Q: The target is large ribosomal subunit protein eL33 from Methanopyrus kandleri: MSEVKRGVIVNYRMGRHTQDPRQCIIEFEGVESRSEAAQLIGKEVIWKHPETGKVIRGKVVDTHGNNGAVRVRFERGLPGQALGTEVTLK

The starting nanobody, numbered sequentially, is: QWQLVESGGGLVQAGGSLRLSCTASGFTFPIAVMGWYRQTAGNEREWVAAINSDGNINYADSVKGRFTISRDNAKNTVYLQMNSLKPEDTAVYYCAAYVSPRPRLGGEFKYWGQGTPVTVSS

Modelled complex:
């Protein structure tokens, strides 16, 4: 892929009702179906902290629902501020 | 054209309460996340709270237990109930909206209101 895709973290709860708090639901630009979302599995996702610029990396691990969302596992838990913030797909 | 309109700011004594609201209109894509930031003079905007369309909520540590965010998806409106207010809560409060990127379009994902000032006197 020659273009970097942009996404938004749309669901994320730190340490509540999940077995892996490093996982987020992300919607990527132009990805609108489960089959399109499945093509992203294994790809790297980059989150950059809006204040510090610190980078946290993650990987698409699965599809989520039938409308193109994906589940991403980050190398460490994101801060609560990450909800609604932008990520980049590598 | 899109709008984010905040209301409910004002002057309140320490220990008091205020309820802010923000209504989004004119957006052509779903708003995935709504939230609040605040800003004091000479400082960067500080994140306060966020809520997504499913009701998932996060708060900054400084407001947890005192502020409650809620959302009416049918009205594209987010609320911030601010209780037990302290002078350090004095700021201009900004509504933020993050649109869903699922349609294949470029442009911005994050949008700001013009702000509503809150002053907490001691």
């Amino acid at each position: 892929m020659s273009e970097v895709k942009r996404g938004v973290i749309v669901n994320y709860r730190m340490g509540r009702h999940t077995q892996d708090p490093r996982q987020c639901i992300i919607e990527f630009e132009g990805v609108e179906s489960r089959s399109e979302a499945a093509q992203l599995i294994g790809k790297e996702v980059i989150w950059k902290h809006p204040e510090t610029g610190k980078v946290i990396r993650g990987k698409v691990v699965d599809t989520h629902g039938n409308n193109g969302a994906v589940r991403v596992r980050f190398e460490r838990g994101l801060p609560g501020q990450a909800l609604g913030t932008e990520v980049t797909l590598k | 054209q899109w709008q984010l309109v905040e209301s409910g700011g004002g002057l309140v004594q320490a220990g008091g309460s205020l309820r802010l609201s923000c209504t989004a209109s004119g957006f052509t894509f779903p708003i995935a996340v709504m939230g609040w930031y605040r800003q004091t003079a000479g400082n960067e905007r500080e994140w306060v709270a966020a809520i997504n369309s499913d009701g998932n909520i996060n708060y900054a540590d400084s407001v947890k237990g005192r502020f409650t965010i809620s959302r009416d998806n049918a009205k594209n409106t987010v609320y911030l109930q601010m209780n037990s207010l302290k002078p350090e809560d004095t700021a201009v409060y900004y509504c933020a909206a993050y649109v869903s990127p699922r349609p294949r379009l470029g442009g911005e994902f994050k949008y700001w209101g013009q702000g509503t000032p809150v002053t907490v006197s001691s």

A: All structures and outcomes here are computed rather than measured, with binding judged by scoring predicted complexes.

Q: What happens with binder mutations N to E at position 56, S to Y at position 100 and G to K at position 106?

A: The design is far inferior by the score. Originally, N56 hydrogen-bonds to target N11 and R13, S100 to target E27, and the G106 backbone to target E29. The mutant cannot be placed reliably, so no single mutation can be blamed.

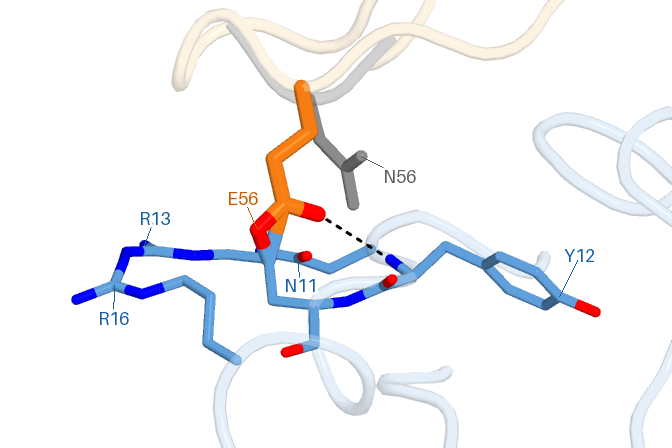
N to E at position 56 near target N11 and R13, with the old side chain gray, the new orange and target residues blue. Throughout, dashed lines are the polar contacts of just the one model drawn; the text goes by what most predictions agree on, which may be fewer bonds.

Q: What about L to P at position 105, in CDR3?

A: It is superior by the score and becomes the template. Both residues only graze target E29, so contacts do not explain the gain. Proline may stiffen the loop.

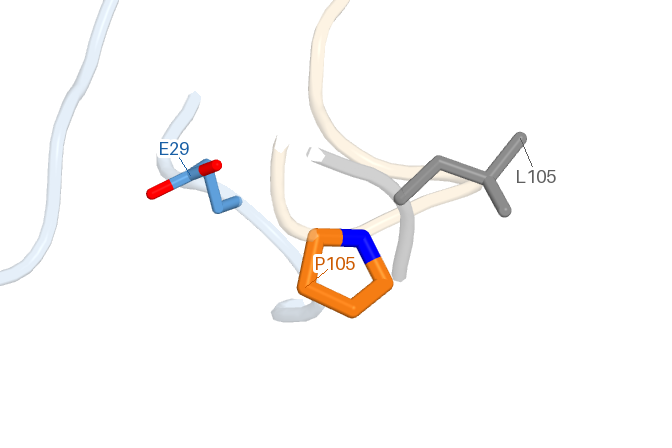
L to P at position 105 beside target E29.

Q: And N to G at position 58, in CDR2?

A: This design is inferior by the score. N58 hydrogen-bonds to the target backbone at Y12, M14 and G80, whereas glycine merely brushes G80. Losing the amide probably removes an anchor.

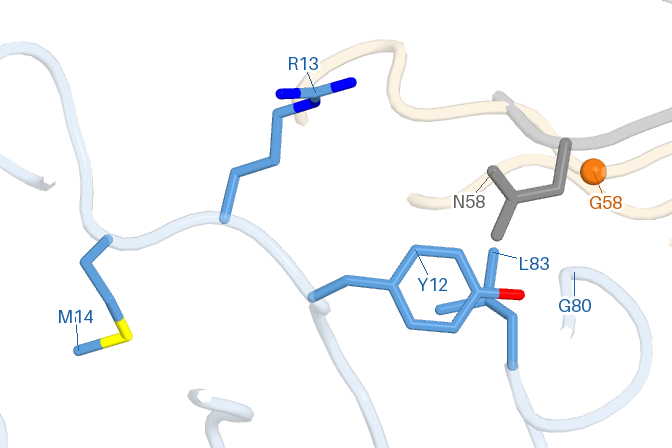
N to G at position 58 near target Y12, M14 and G80.

Q: How does P to H at position 101 fare?

A: By the score, it is far inferior. In CDR3, P101 rests against target V8, E27, F28 and E29. Histidine yields no dependable pose, suggesting that the compact, rigid proline ring suits this spot.

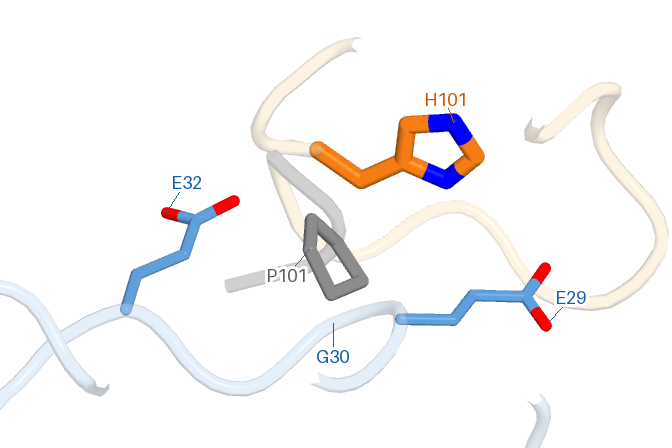
P to H at position 101 near target E29, G30 and E32, with the old binder overlaid on the new pose.

Q: What of N to S at position 56, P to E at position 101 and R to L at position 102?

A: The combination is far inferior by the score. The template's R102 forms a salt bridge with target E27 and hydrogen-bonds to the target backbone at G30 and N67. The new pose is uncertain, but removing a positive charge and adding a negative one plausibly suits this acidic patch poorly.

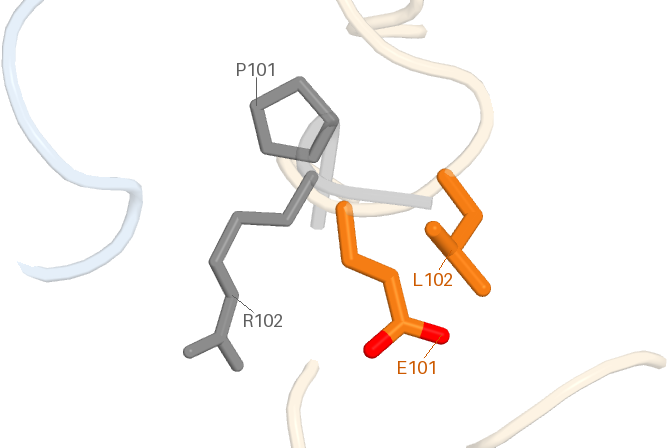
R to L at position 102 and P to E at position 101, with the old binder overlaid on the new pose.

Q: And N to E at position 56, N to I at position 58 and R to K at position 102?

A: Again the result is far inferior by the score, with no trustworthy placement. Lysine keeps the charge but lacks arginine's broad hydrogen-bonding group, and isoleucine cannot make the side-chain bonds of N58. Any of the three mutations could contribute.

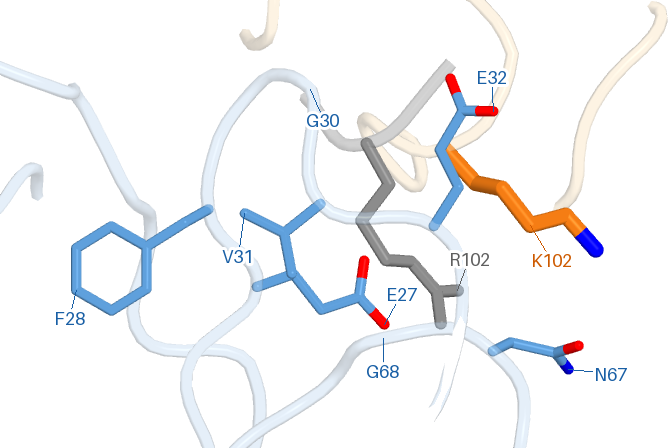
R to K at position 102 near target E27, G30 and N67.

Q: What about P to Y at position 103, P to R at position 105 and G to D at position 106?

A: This design is superior by the score, and all three mutations enter the template. Y103 lies against target E32, which proline only skimmed. Position 105 still grazes target E29, and 106 keeps its backbone bond to it. Binder P101 gains a backbone bond to target G30, but the credit cannot be divided.

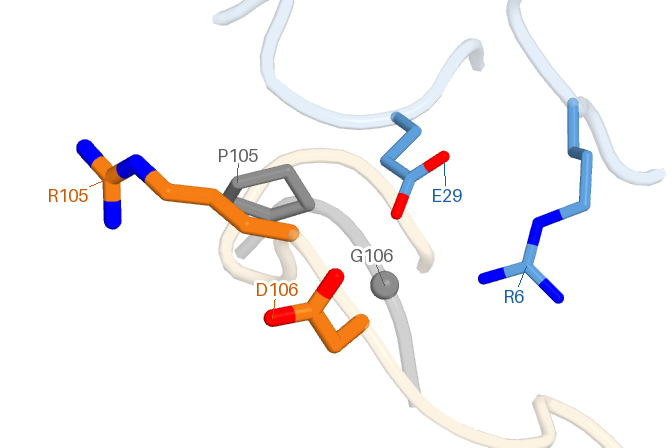
G to D at position 106 and P to R at position 105 near target R6 and E29.

Q: What does N to A at position 56 do?

A: The score is essentially unchanged, so the template stays. Alanine gives up hydrogen bonds to target N11, Y12 and R13 but still leans on R13. Those bonds appear dispensable.

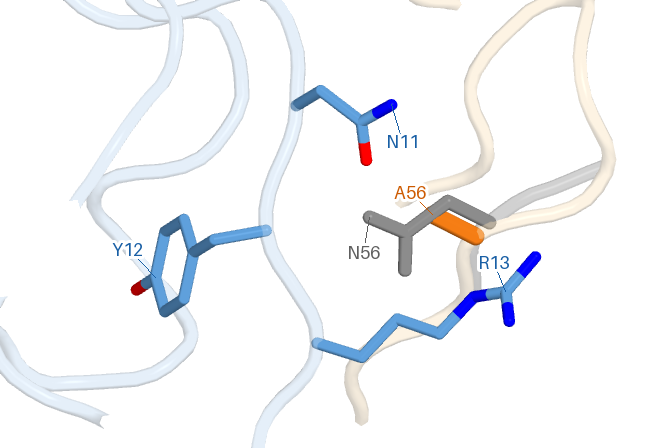
N to A at position 56 near target N11, Y12 and R13.

Q: And N to A at position 56 with D to S at position 106 and F to L at position 109?

A: It scores about level with the template and is not kept. Position 106 loses its backbone bond to target E29. F109 contacts target R6, V8, E29 and E86, while leucine retains only R6. New contacts, including binder N58 with target M14 and G15, may compensate.

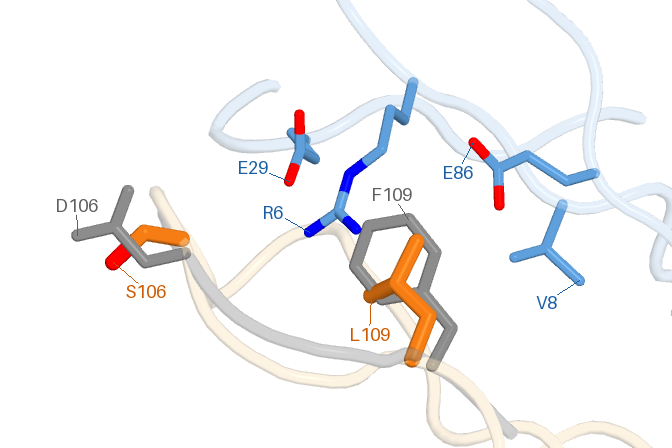
F to L at position 109 and D to S at position 106 near target R6, V8, E29 and E86.

Q: How about R to L at position 102 alone?

A: That is far inferior by the score. Leucine sits against target E27 and G68, but arginine's hydrogen bonds to the target backbone at G30 and N67 disappear. This site seems to need polar bonding that a hydrophobic side chain cannot support.

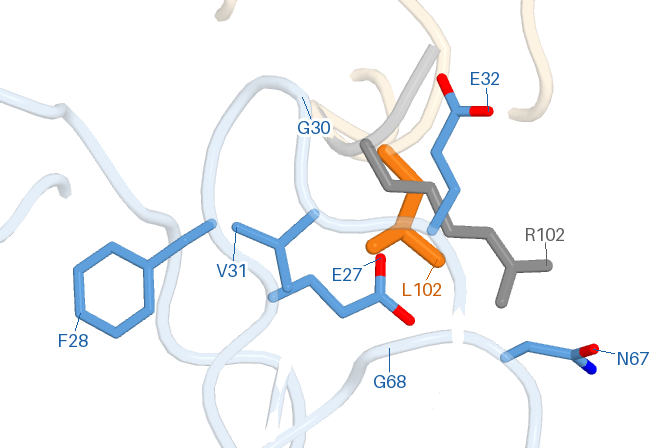
R to L at position 102 near target E27, G30, N67 and G68.

Q: What follows from N to Q at position 56, P to Y at position 101 and R to D at position 102?

A: The score marks it far inferior, and no credible pose emerges. In the template, both P101 and R102 make backbone bonds to target G30. A bulky ring may disturb that fit, and aspartate may repel target E27.

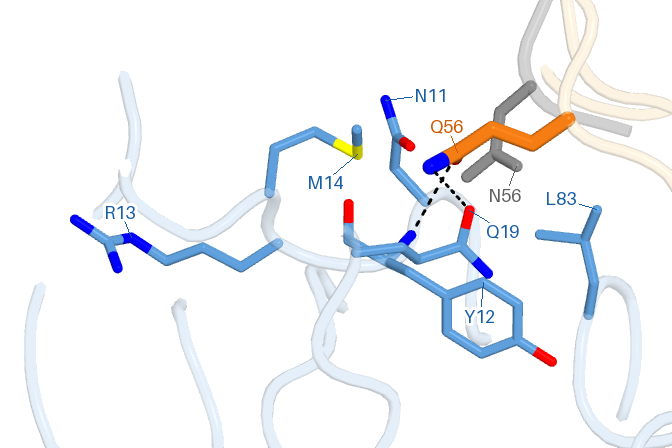
N to Q at position 56 near target N11, Y12 and R13.

Q: And N to A at position 56, Y to S at position 103 and F to L at position 109?

A: Superior by the score, this becomes the template. A56 stays against target R13, S103 largely releases target E32, and L109 covers target R6, V8 and E86. Binder P101 regains contact with target E29, and R102 adds a backbone bond to target V31, so the loop may seat better.

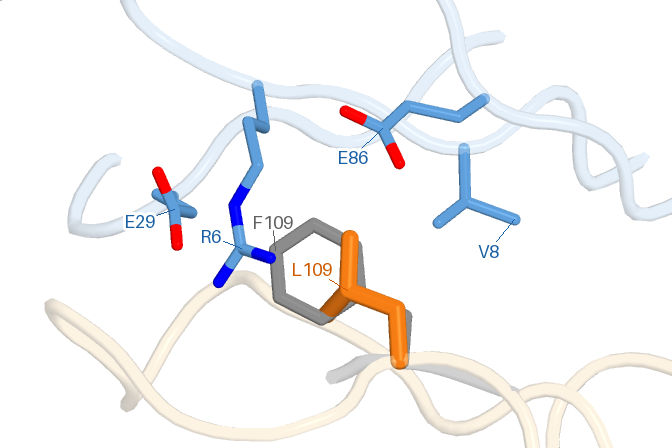
F to L at position 109 near target R6, V8 and E86.

Q: What about D to S at position 106 alone?

A: The score is comparable, and D106 stays. Either residue only skims target R6 and E29. This design differs from the earlier A56, S106, L109 combination only in having serine at 103, hinting that S103 helps in this setting.

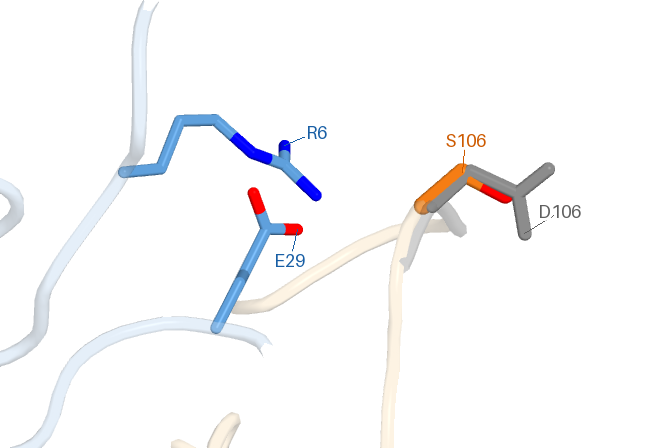
D to S at position 106 near target R6 and E29.

Q: How do S to K at position 100, R to T at position 102 and R to S at position 105 fare?

A: Together they are far inferior by the score. K100 touches target E27 without serine's hydrogen bond to it. T102 loses the salt bridge to E27 and the backbone bonds to target G30 and V31. S105 removes a positive charge near target K5 and bonds to target E29, apparently without offsetting those losses.

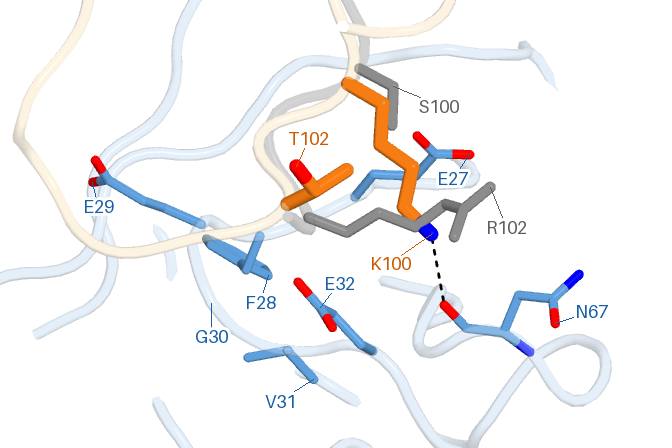
R to T at position 102 and S to K at position 100 near target E27, G30, V31 and N67.

Q: And N to G at position 58, R to L at position 105 and L to F at position 109?

A: By the score, this is far inferior. G58 loses the bonds to the target backbone, L105 makes no lasting contact, and F109 meets the same residues as leucine. Glycine is a likely contributor, since it also scores poorly alone.

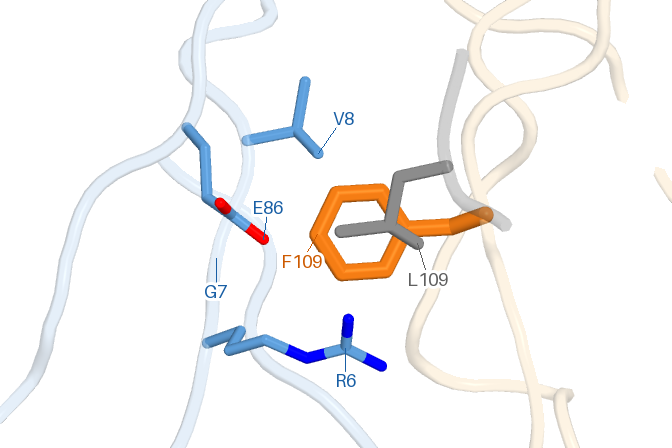
L to F at position 109 near target R6, V8 and E86.

Q: Which design is best overall?

A: The template carrying A56, S103, R105, D106 and L109 is far superior to the start by the score, with a confidently predicted interface: QWQLVESGGGLVQAGGSLRLSCTASGFTFPIAVMGWYRQTAGNEREWVAAINSDGAINYADSVKGRFTISRDNAKNTVYLQMNSLKPEDTAVYYCAAYVSPRSRRDGELKYWGQGTPVTVSS

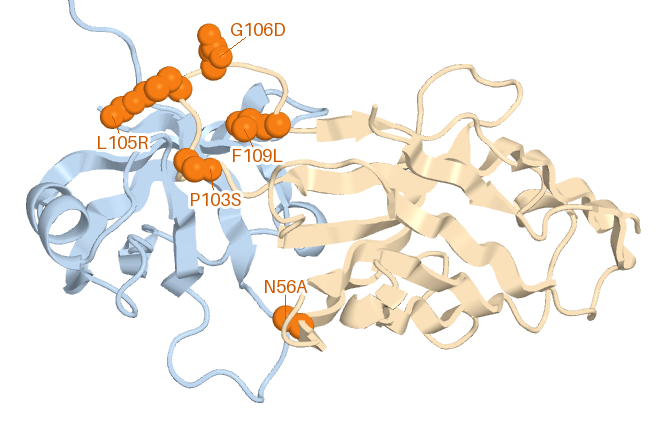
The final complex, with the target pale blue, the binder pale orange and side chains that differ from the start as orange spheres.

Q: What does this target want from a binder?

A: The predictions favor an amide at binder position 58 to bond with the target backbone at Y12, M14 and G80, proline at 101 against target V8 and E27 through E29, and arginine at 102 beside target E27, G30 and N67. Small, polar S100 also bonds to target E27, though it is never varied alone. Binder V33, W47 and Y98, all untested, supply packing around target G80 to G84.

Alanine suffices at 56, leucine or phenylalanine fits at 109, and 103, 105 and 106 accept varied side chains. For predicted binding, avoid glycine at 58, bulky or acidic replacements at 101, and giving up arginine at 102.